User: The target is a DUF4304 domain-containing protein from Bacteroides: MKEQMKRIMTILSERLDKYGFKKKGYNYFVRMADEKTIQNIGFSIATHGEKHAFYLSPSPGIVYKDVSELEIQLRNLGVSKYPDYVGAMLCSPIGYLMPARDYIEWKFMLSEDNIAEEVNAMADAIIEYGIPYMEKLVDRDEVVYGMEIGKYGGAREFVLPILHYLRGNSQRALECINEFIKKFSATSHLEDYEADVLKRLLGENDRLYEINNNGLKSYLDFADNFKQMMNCHDR

The starting minibinder is: GRFYPIIILPPDEPFDEEELAEMAAQNAFWGADEMGGVSPELEERMEAALLRALKDKEKRAGLQSPRQILEFLKRVARGEVPQ

In silico complex, binder last:
Amino acid sequence: MKEQMKRIMTILSERLDKYGFKKKGYNYFVRMADEKTIQNIGFSIATHGEKHAFYLSPSPGIVYKDVSELEIQLRNLGVSKYPDYVGAMLCSPIGYLMPARDYIEWKFMLSEDNIAEEVNAMADAIIEYGIPYMEKLVDRDEVVYGMEIGKYGGAREFVLPILHYLRGNSQRALECINEFIKKFSATSHLEDYEADVLKRLLGENDRLYEINNNGLKSYLDFADNFKQMMNCHDR
Amino acid sequence: GRFYPIIILPPDEPFDEEELAEMAAQNAFWGADEMGGVSPELEERMEAALLRALKDKEKRAGLQSPRQILEFLKRVARGEVPQ
């Protein structure tokens, strides 16, 4: 796999370089749209249990560096030890951007010499569907609108308030937070029931699960930190 | 709110530790997001446990799908995976 990945990334690099994308790390291509905006293409890698083949699926996406910094701070995620291009604020597997609207993979044999046709087919998909998607996501007005209407998923409950705040719409940021608190409050009973069932089945409890998976509690912590930030900085 | 691509490695191919560490980190971040977020300490344990499993060809053979990786990380979170 390692040697084939090198060959694949070399061919992709030749195709994507004229669009300004550079290979980063093992499985990324990155272009800076501006000083705060990273367009990234991360590749999921699967074997499907095959011993002699692997499958690639590109996921074009975007990072807003200022949004990522605030999200990390306000969610108490700690200092990031990874490059700022790793991950995405918003992305899509390429197949959902294509007419099929389905998960699409490209197959490669571990020892195959003739990979150029398959790699170029994947590059064609990235150029035709991935790049226009990433260009659209540079427009923060488009992203905010799309998150407001549910067109874009991601972690919109954290990202959307931050986007409104950074755009000077602090009132709308707080409204979004309150709407999400209501949403999580309405579903918190089901999460508590599931947690109680799990504790009962295991016979042990809190020490074995260091999972911060209470959606309401985690979101209330974010909301409190957000309001605290606004009181310290936005006067 | 982060999305990470998932990396599944062939069980029989050698990788150096730096390569395995990058792949373990990316898969652990994905798994932490799928679990609704976890403490930084738990995420580090998940990453370390996944790195140890990826170094072992037999254990790596059991990590050949997103479902298998997620179930392994859930076992780590439950304290069911030895150090």
């Amino acid at each position: 796999m390692k040697e084939q990945m090198k060959r694949i990334m070399t061919i992709l690099s030749e195709r994507l370089d004229k669009y300004g994308f550079k290979k980063k790390g093992y499985n990324y291509f990155v272009r800076m749209a501006d000083e705060k905006t990273i367009q990234n293409i991360g590749f999921s890698i699967a074997t499907h249990g095959e011993k002699h083949a692997f499958y690639l699926s590109p996921s074009p996406g975007i990072v807003y560096k200022d949004v990522s910094e605030l999200e990390i701070q306000l969610r108490n995620l700690g200092v990031s030890k990874y490059p700022d291009y790793v991950g995405a604020m918003l992305c899509s597997p390429i197949g959902y951007l294509m007419p099929a609207r389905d998960y699409i993979e490209w197959k490669f044999m571990l020892s195959e010499d003739n990979i150029a046709e398959e790699v170029n087919a994947m590059a064609d998909a990235i150029i035709e569907y991935g790049i226009p998607y990433m260009e659209k996501l540079v427009d923060r007005d488009e992203v905010v609108y799309g998150m407001e209407i549910g067109k874009y998923g991601g972690a919109r409950e954290f990202v959307l308030p931050i986007l409104h705040y950074l755009r000077g719409n602090s009132q709308r940021a707080l409204e979004c937070i309150n709407e999400f608190i209501k949403k999580f409050s309405a579903t918190s009973h089901l999460e508590d029931y599931e947690a109680d069932v799990l504790k009962r089945l295991l016979g042990e409890n809190d020490r074995l699960y260091e999972i911060n998976n209470n959606g309401l509690k985690s979101y209330l912590d974010f909301a409190d930190n957000f309001k605290q930030m606004m009181n310290c900085h936005d006067r | 709110g982060r999305f990470y691509p998932i990396i599944i490695l062939p069980p029989d191919e050698p990788f150096d530790e730096e390569e395995l560490a990058e792949m373990a980190a990316q898969n652990a971040f994905w798994g932490a997001d799928e679990m609704g977020g976890v403490s930084p300490e738990l995420e580090e344990r998940m990453e370390a446990a996944l790195l140890r499993a990826l170094k072992d060809k037999e254990k790596r053979a059991g990590l050949q799908s997103p479902r298998q990786i997620l179930e392994f990380l859930k076992r780590v979170a439950r304290g069911e995976v030895p150090q």

Where do they meet?

Reply: The binder's strand from Ile6 to Ile8 pairs with the target's strand around Ile45. The following loop reaches target Met1 and Lys2, and the binder's first helix lies against target Tyr26, Asn27 and Tyr82. All structures and binding effects here are computed, not measured, and may be mistaken.

User: The first round pairs the binder mutations Gly1Pro and Glu13Asp. What happens?

Reply: Gly1 grazes target Arg75 and Ala155, while Glu13 rests against target Met1 and Lys2 and hydrogen-bonds to their backbone. Predicted affinity falls. No reliable pose emerges, and this round cannot separate the two mutations.

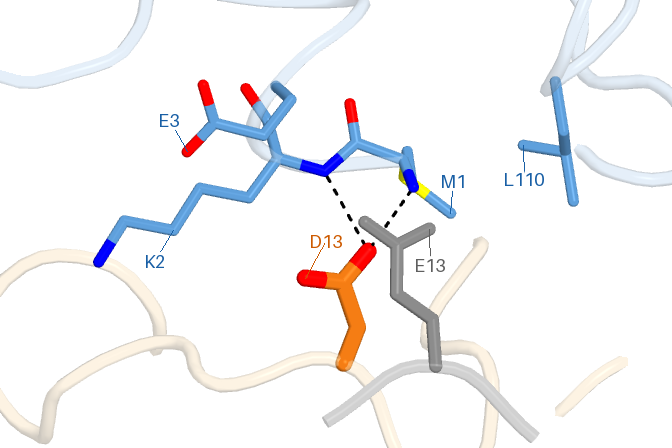
Glu13Asp near target Met1 and Lys2, with the old side chain gray, the new one orange and target residues blue. The close-ups each come from a single predicted structure, whose polar contacts are dashed; some don't hold up in repeat predictions, and the text doesn't count them.

User: And Glu13Asp alone, at those same contacts?

Reply: Again predicted affinity falls, with no dependable pose. Aspartate keeps the charge but is one carbon shorter, so it may not reach the target's backbone.

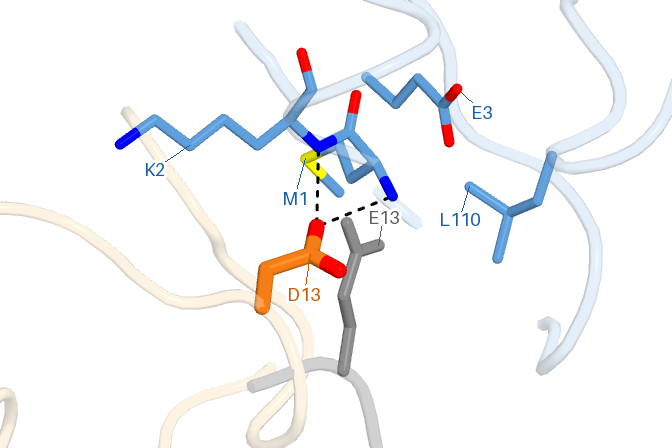
Glu13Asp beside target Met1, Lys2 and Glu3.

User: What about Val38Asn with Glu44Gln?

Reply: Val38 only brushes target Asn212, as Glu44 does target Lys81. The pair lowers predicted affinity and leaves the binder's placement uncertain. Such faint contacts do not explain the loss.

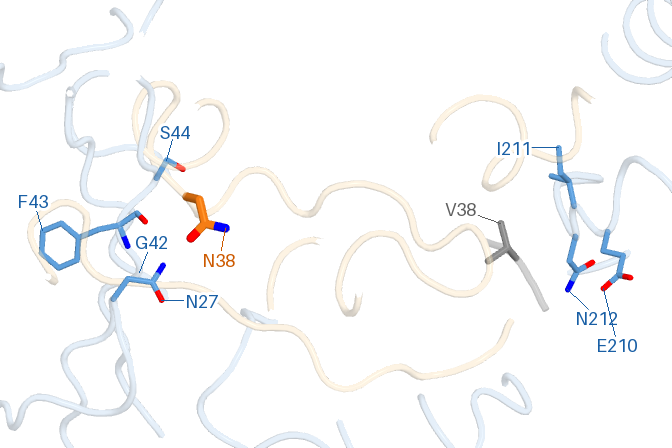
Val38Asn overlaid on the earlier pose, with target Ile211 and Asn212.

User: How do Glu22Trp and Met23Asp fare?

Reply: Glu22 hydrogen-bonds to the backbone of target Tyr26, and Met23 lies against that residue. Predicted affinity falls, and no clear pose results. Tryptophan may forfeit the bond, or aspartate may suit the aromatic neighbor poorly. The start remains the best design so far.

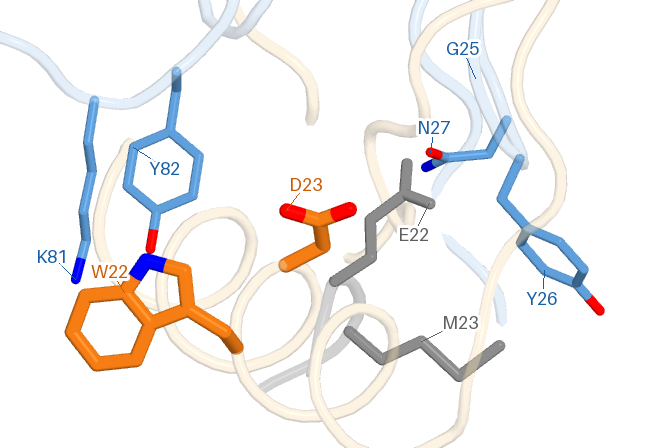
Glu22Trp and Met23Asp overlaid on the earlier pose, near target Tyr26 and Tyr82.

User: What do Phe29Ala and Glu43Leu do?

Reply: Phe29 leans on target Tyr82, while Glu43 has no lasting target contact. Predicted affinity rises sharply, and both mutations carry forward. Ala29 makes no steady contact, but Leu43 settles against target Gly78 and Val79. The binder shifts, bringing its Glu22 against target Tyr82 and bonding its Gly36 backbone to target Arg75, while its Phe3 loses a backbone bond to target Ala88. Leucine plausibly suits the nonpolar patch and alanine may allow the shift, but neither is tested alone.

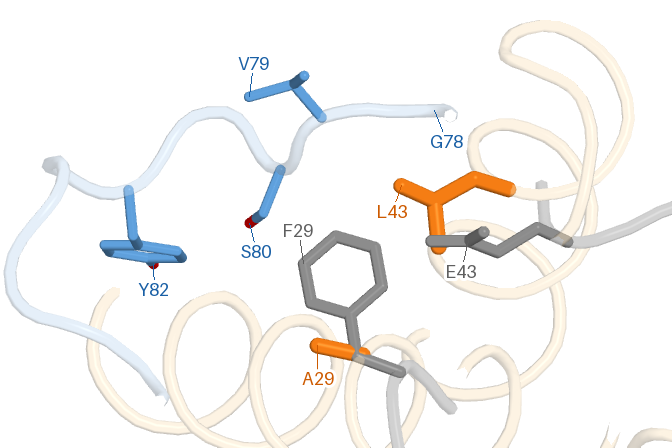
Glu43Leu and Phe29Ala with target Gly78, Val79 and Tyr82.

User: On that design, what about Phe15Asp and Met35Tyr?

Reply: Phe15 sits against target Met1, and Met35 has no consistent target partner. There is a steep fall in predicted affinity, without a trustworthy pose. Replacing a hydrophobic contact with a charge could be responsible, though the tyrosine may contribute.

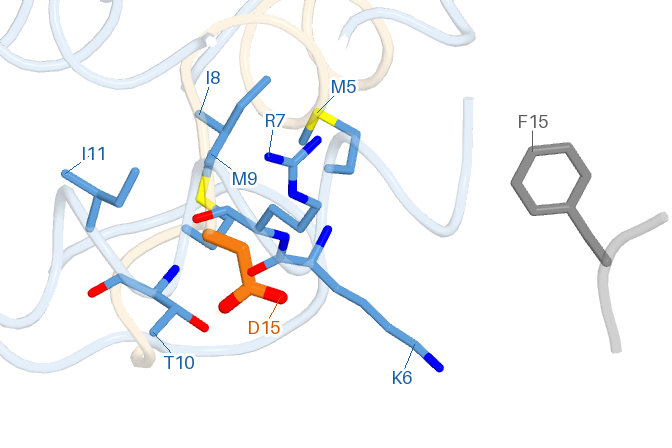
Phe15Asp overlaid on the earlier pose, with target Met5, Lys6 and Met9.

User: And Ala25Val?

Reply: Ala25 touches target Tyr82. Predicted affinity falls far below that of the best design so far. The pose is unresolved, but branched valine may crowd the ring, and it also favors helices less than alanine does.

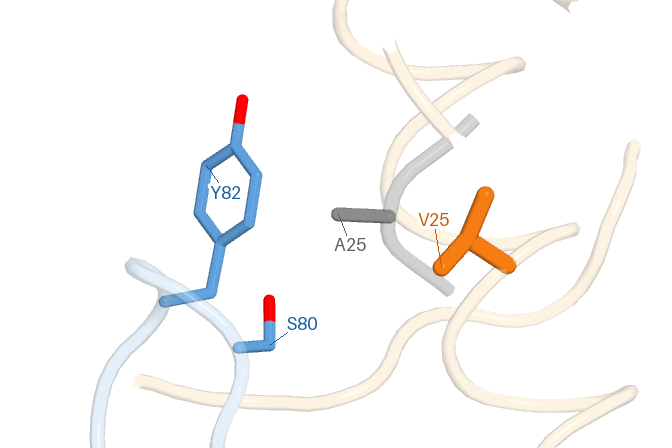
Ala25Val overlaid on the earlier pose, beside target Ser80 and Tyr82.

User: What comes of Ile7Met with Glu47Asp?

Reply: Ile7 nestles against target Asn27 and Ile45, and Glu47 now hydrogen-bonds to target Ser80. Together the mutations bring a large fall in predicted affinity and no convincing pose. Flexible methionine might support the strand less well, or aspartate might fall short of the serine.

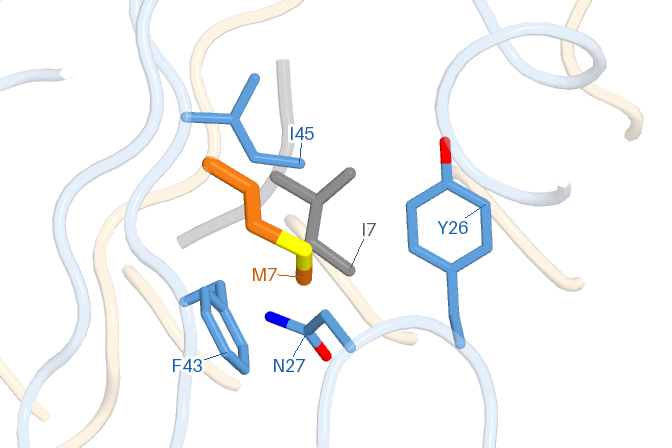
Ile7Met near target Asn27 and Ile45.

User: How about Pro40Val?

Reply: Pro40 lies along target Asn76, Leu77 and Gly78. Predicted affinity stays about level, so proline is kept. Val40 touches only target Gly78, and the binder shifts. Its Arg2 gains hydrogen bonds to target Ser68 and Val86, while its Ile7 leaves target Asn27 and its Glu22 leaves target Tyr82. The gains and losses may cancel.

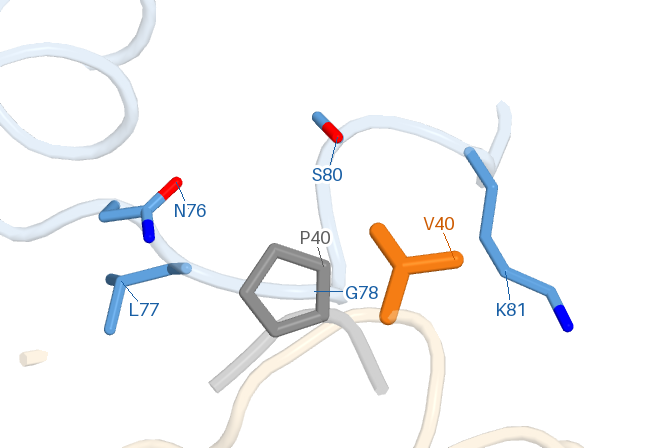
Pro40Val beside target Asn76, Leu77 and Gly78.

User: What does Ala21Leu do?

Reply: Ala21 just skims target Tyr82. Predicted affinity falls heavily. Leu21 finds no stable contact, and the binder moves, gaining contacts at its N-terminus but losing those of its Glu22 with target Tyr82 and its Gly36 with target Arg75. The extra bulk may not fit the previous arrangement.

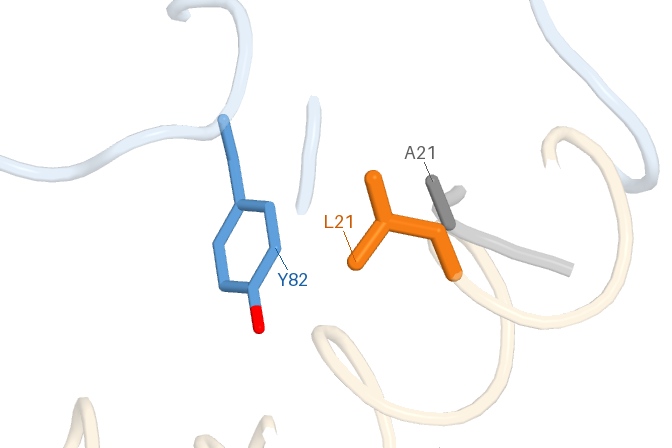
Ala21Leu with target Tyr82.

User: And Ile7Tyr, where isoleucine meets target Asn27 and Ile45?

Reply: This round gives a large fall in predicted affinity, with no reliable placement. The site probably prefers a compact, branched side chain that favors strands, which would also fit the methionine result.

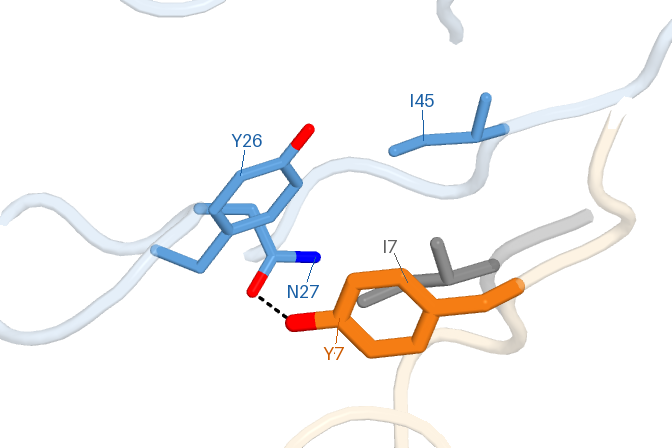
Ile7Tyr near target Tyr26, Asn27 and Ile45.

User: What about Pro10Ile with Met23Gln?

Reply: Pro10 contacts target Met1 and Thr47, and Met23 rests on target Tyr26. Predicted affinity falls steeply, and the pose is uncertain. Losing proline may loosen the loop. Both polar replacements of Met23 accompany losses, but neither is isolated.

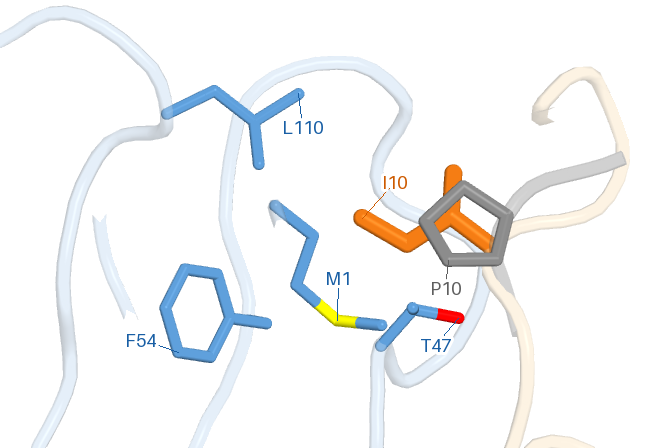
Pro10Ile near target Met1 and Thr47.

User: How does Phe3Pro fare?

Reply: Phe3 lies against target Ser59, Cys91 and Pro93. Predicted affinity rises, making this the best design so far. Pro3 keeps the latter two contacts. Binder Tyr4 gains a hydrogen bond to the backbone of target Ala88, binder Pro5 reaches target Ser59, and binder Phe15 meets target Tyr26. Proline may stiffen the loop in a shape that seats its neighbors better.

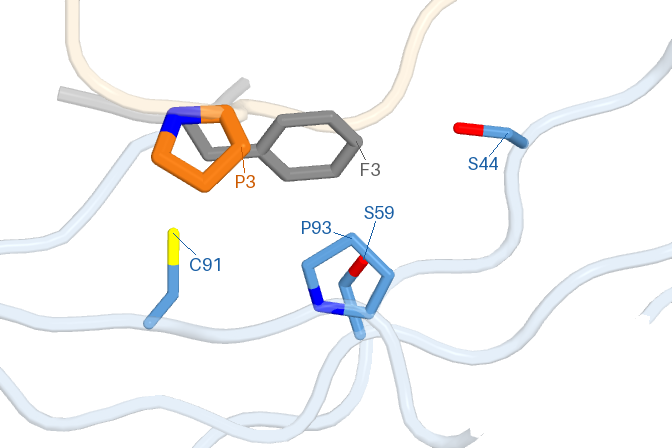
Phe3Pro with target Ser59, Cys91 and Pro93.

User: With that carried forward, what about Gln64Phe?

Reply: Gln64 now makes only glancing contact with target Thr47. Predicted affinity falls a long way. Phe64 has no steady partner, and the contacts just gained by binder Tyr4 and Pro5 disappear. The local contacts do not explain why.

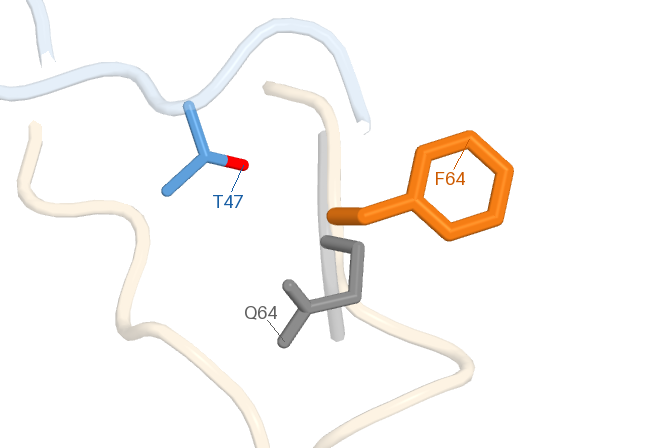
Gln64Phe with target Thr47.

User: And Glu13Gln?

Reply: Glu13 bonds to the backbone of target Met1 and Lys2 and also rests against the former. The mutation makes predicted affinity fall sharply. Gln13 keeps only the bond to target Met1. Binder Gln64 gains a bond to target Thr47, but binder Phe15 loses target Tyr26 and binder Glu47 its bond to target Ser80. Taken with the aspartate result, this suggests that both charge and reach matter.

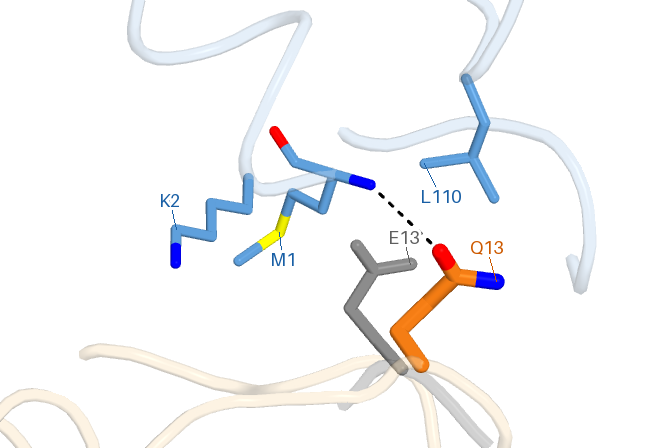
Glu13Gln beside target Met1 and Lys2.

User: Which design is best overall?

Reply: The one carrying Phe3Pro, Phe29Ala and Glu43Leu, with a confidently modelled interface and predicted affinity far above the start: GRPYPIIILPPDEPFDEEELAEMAAQNAAWGADEMGGVSPELLERMEAALLRALKDKEKRAGLQSPRQILEFLKRVARGEVPQ

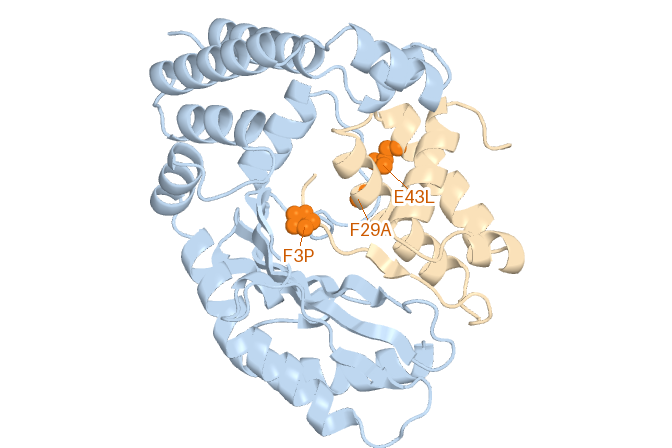
The final complex, with the target pale blue, the binder pale orange and the mutated side chains as orange spheres.

User: What does this target want from a binder?

Reply: The predictions favor a strand paired with target Ile45, with compact isoleucine at binder position 7. They favor glutamate at binder position 13 for the backbone of target Met1 and Lys2, small alanines at binder positions 21 and 25 beside target Tyr82, and proline at binder position 3 against target Cys91 and Pro93. Binder Leu43, on target Gly78 and Val79, is favored in combination with binder Ala29. Nonpolar contacts from binder Pro10, Phe15 and Met23 look worth keeping, though that evidence comes from paired mutations.

On the binder, the predictions argue against shortening or neutralizing Glu13, enlarging Ala21 or Ala25, and putting tyrosine at position 7 or phenylalanine at position 64.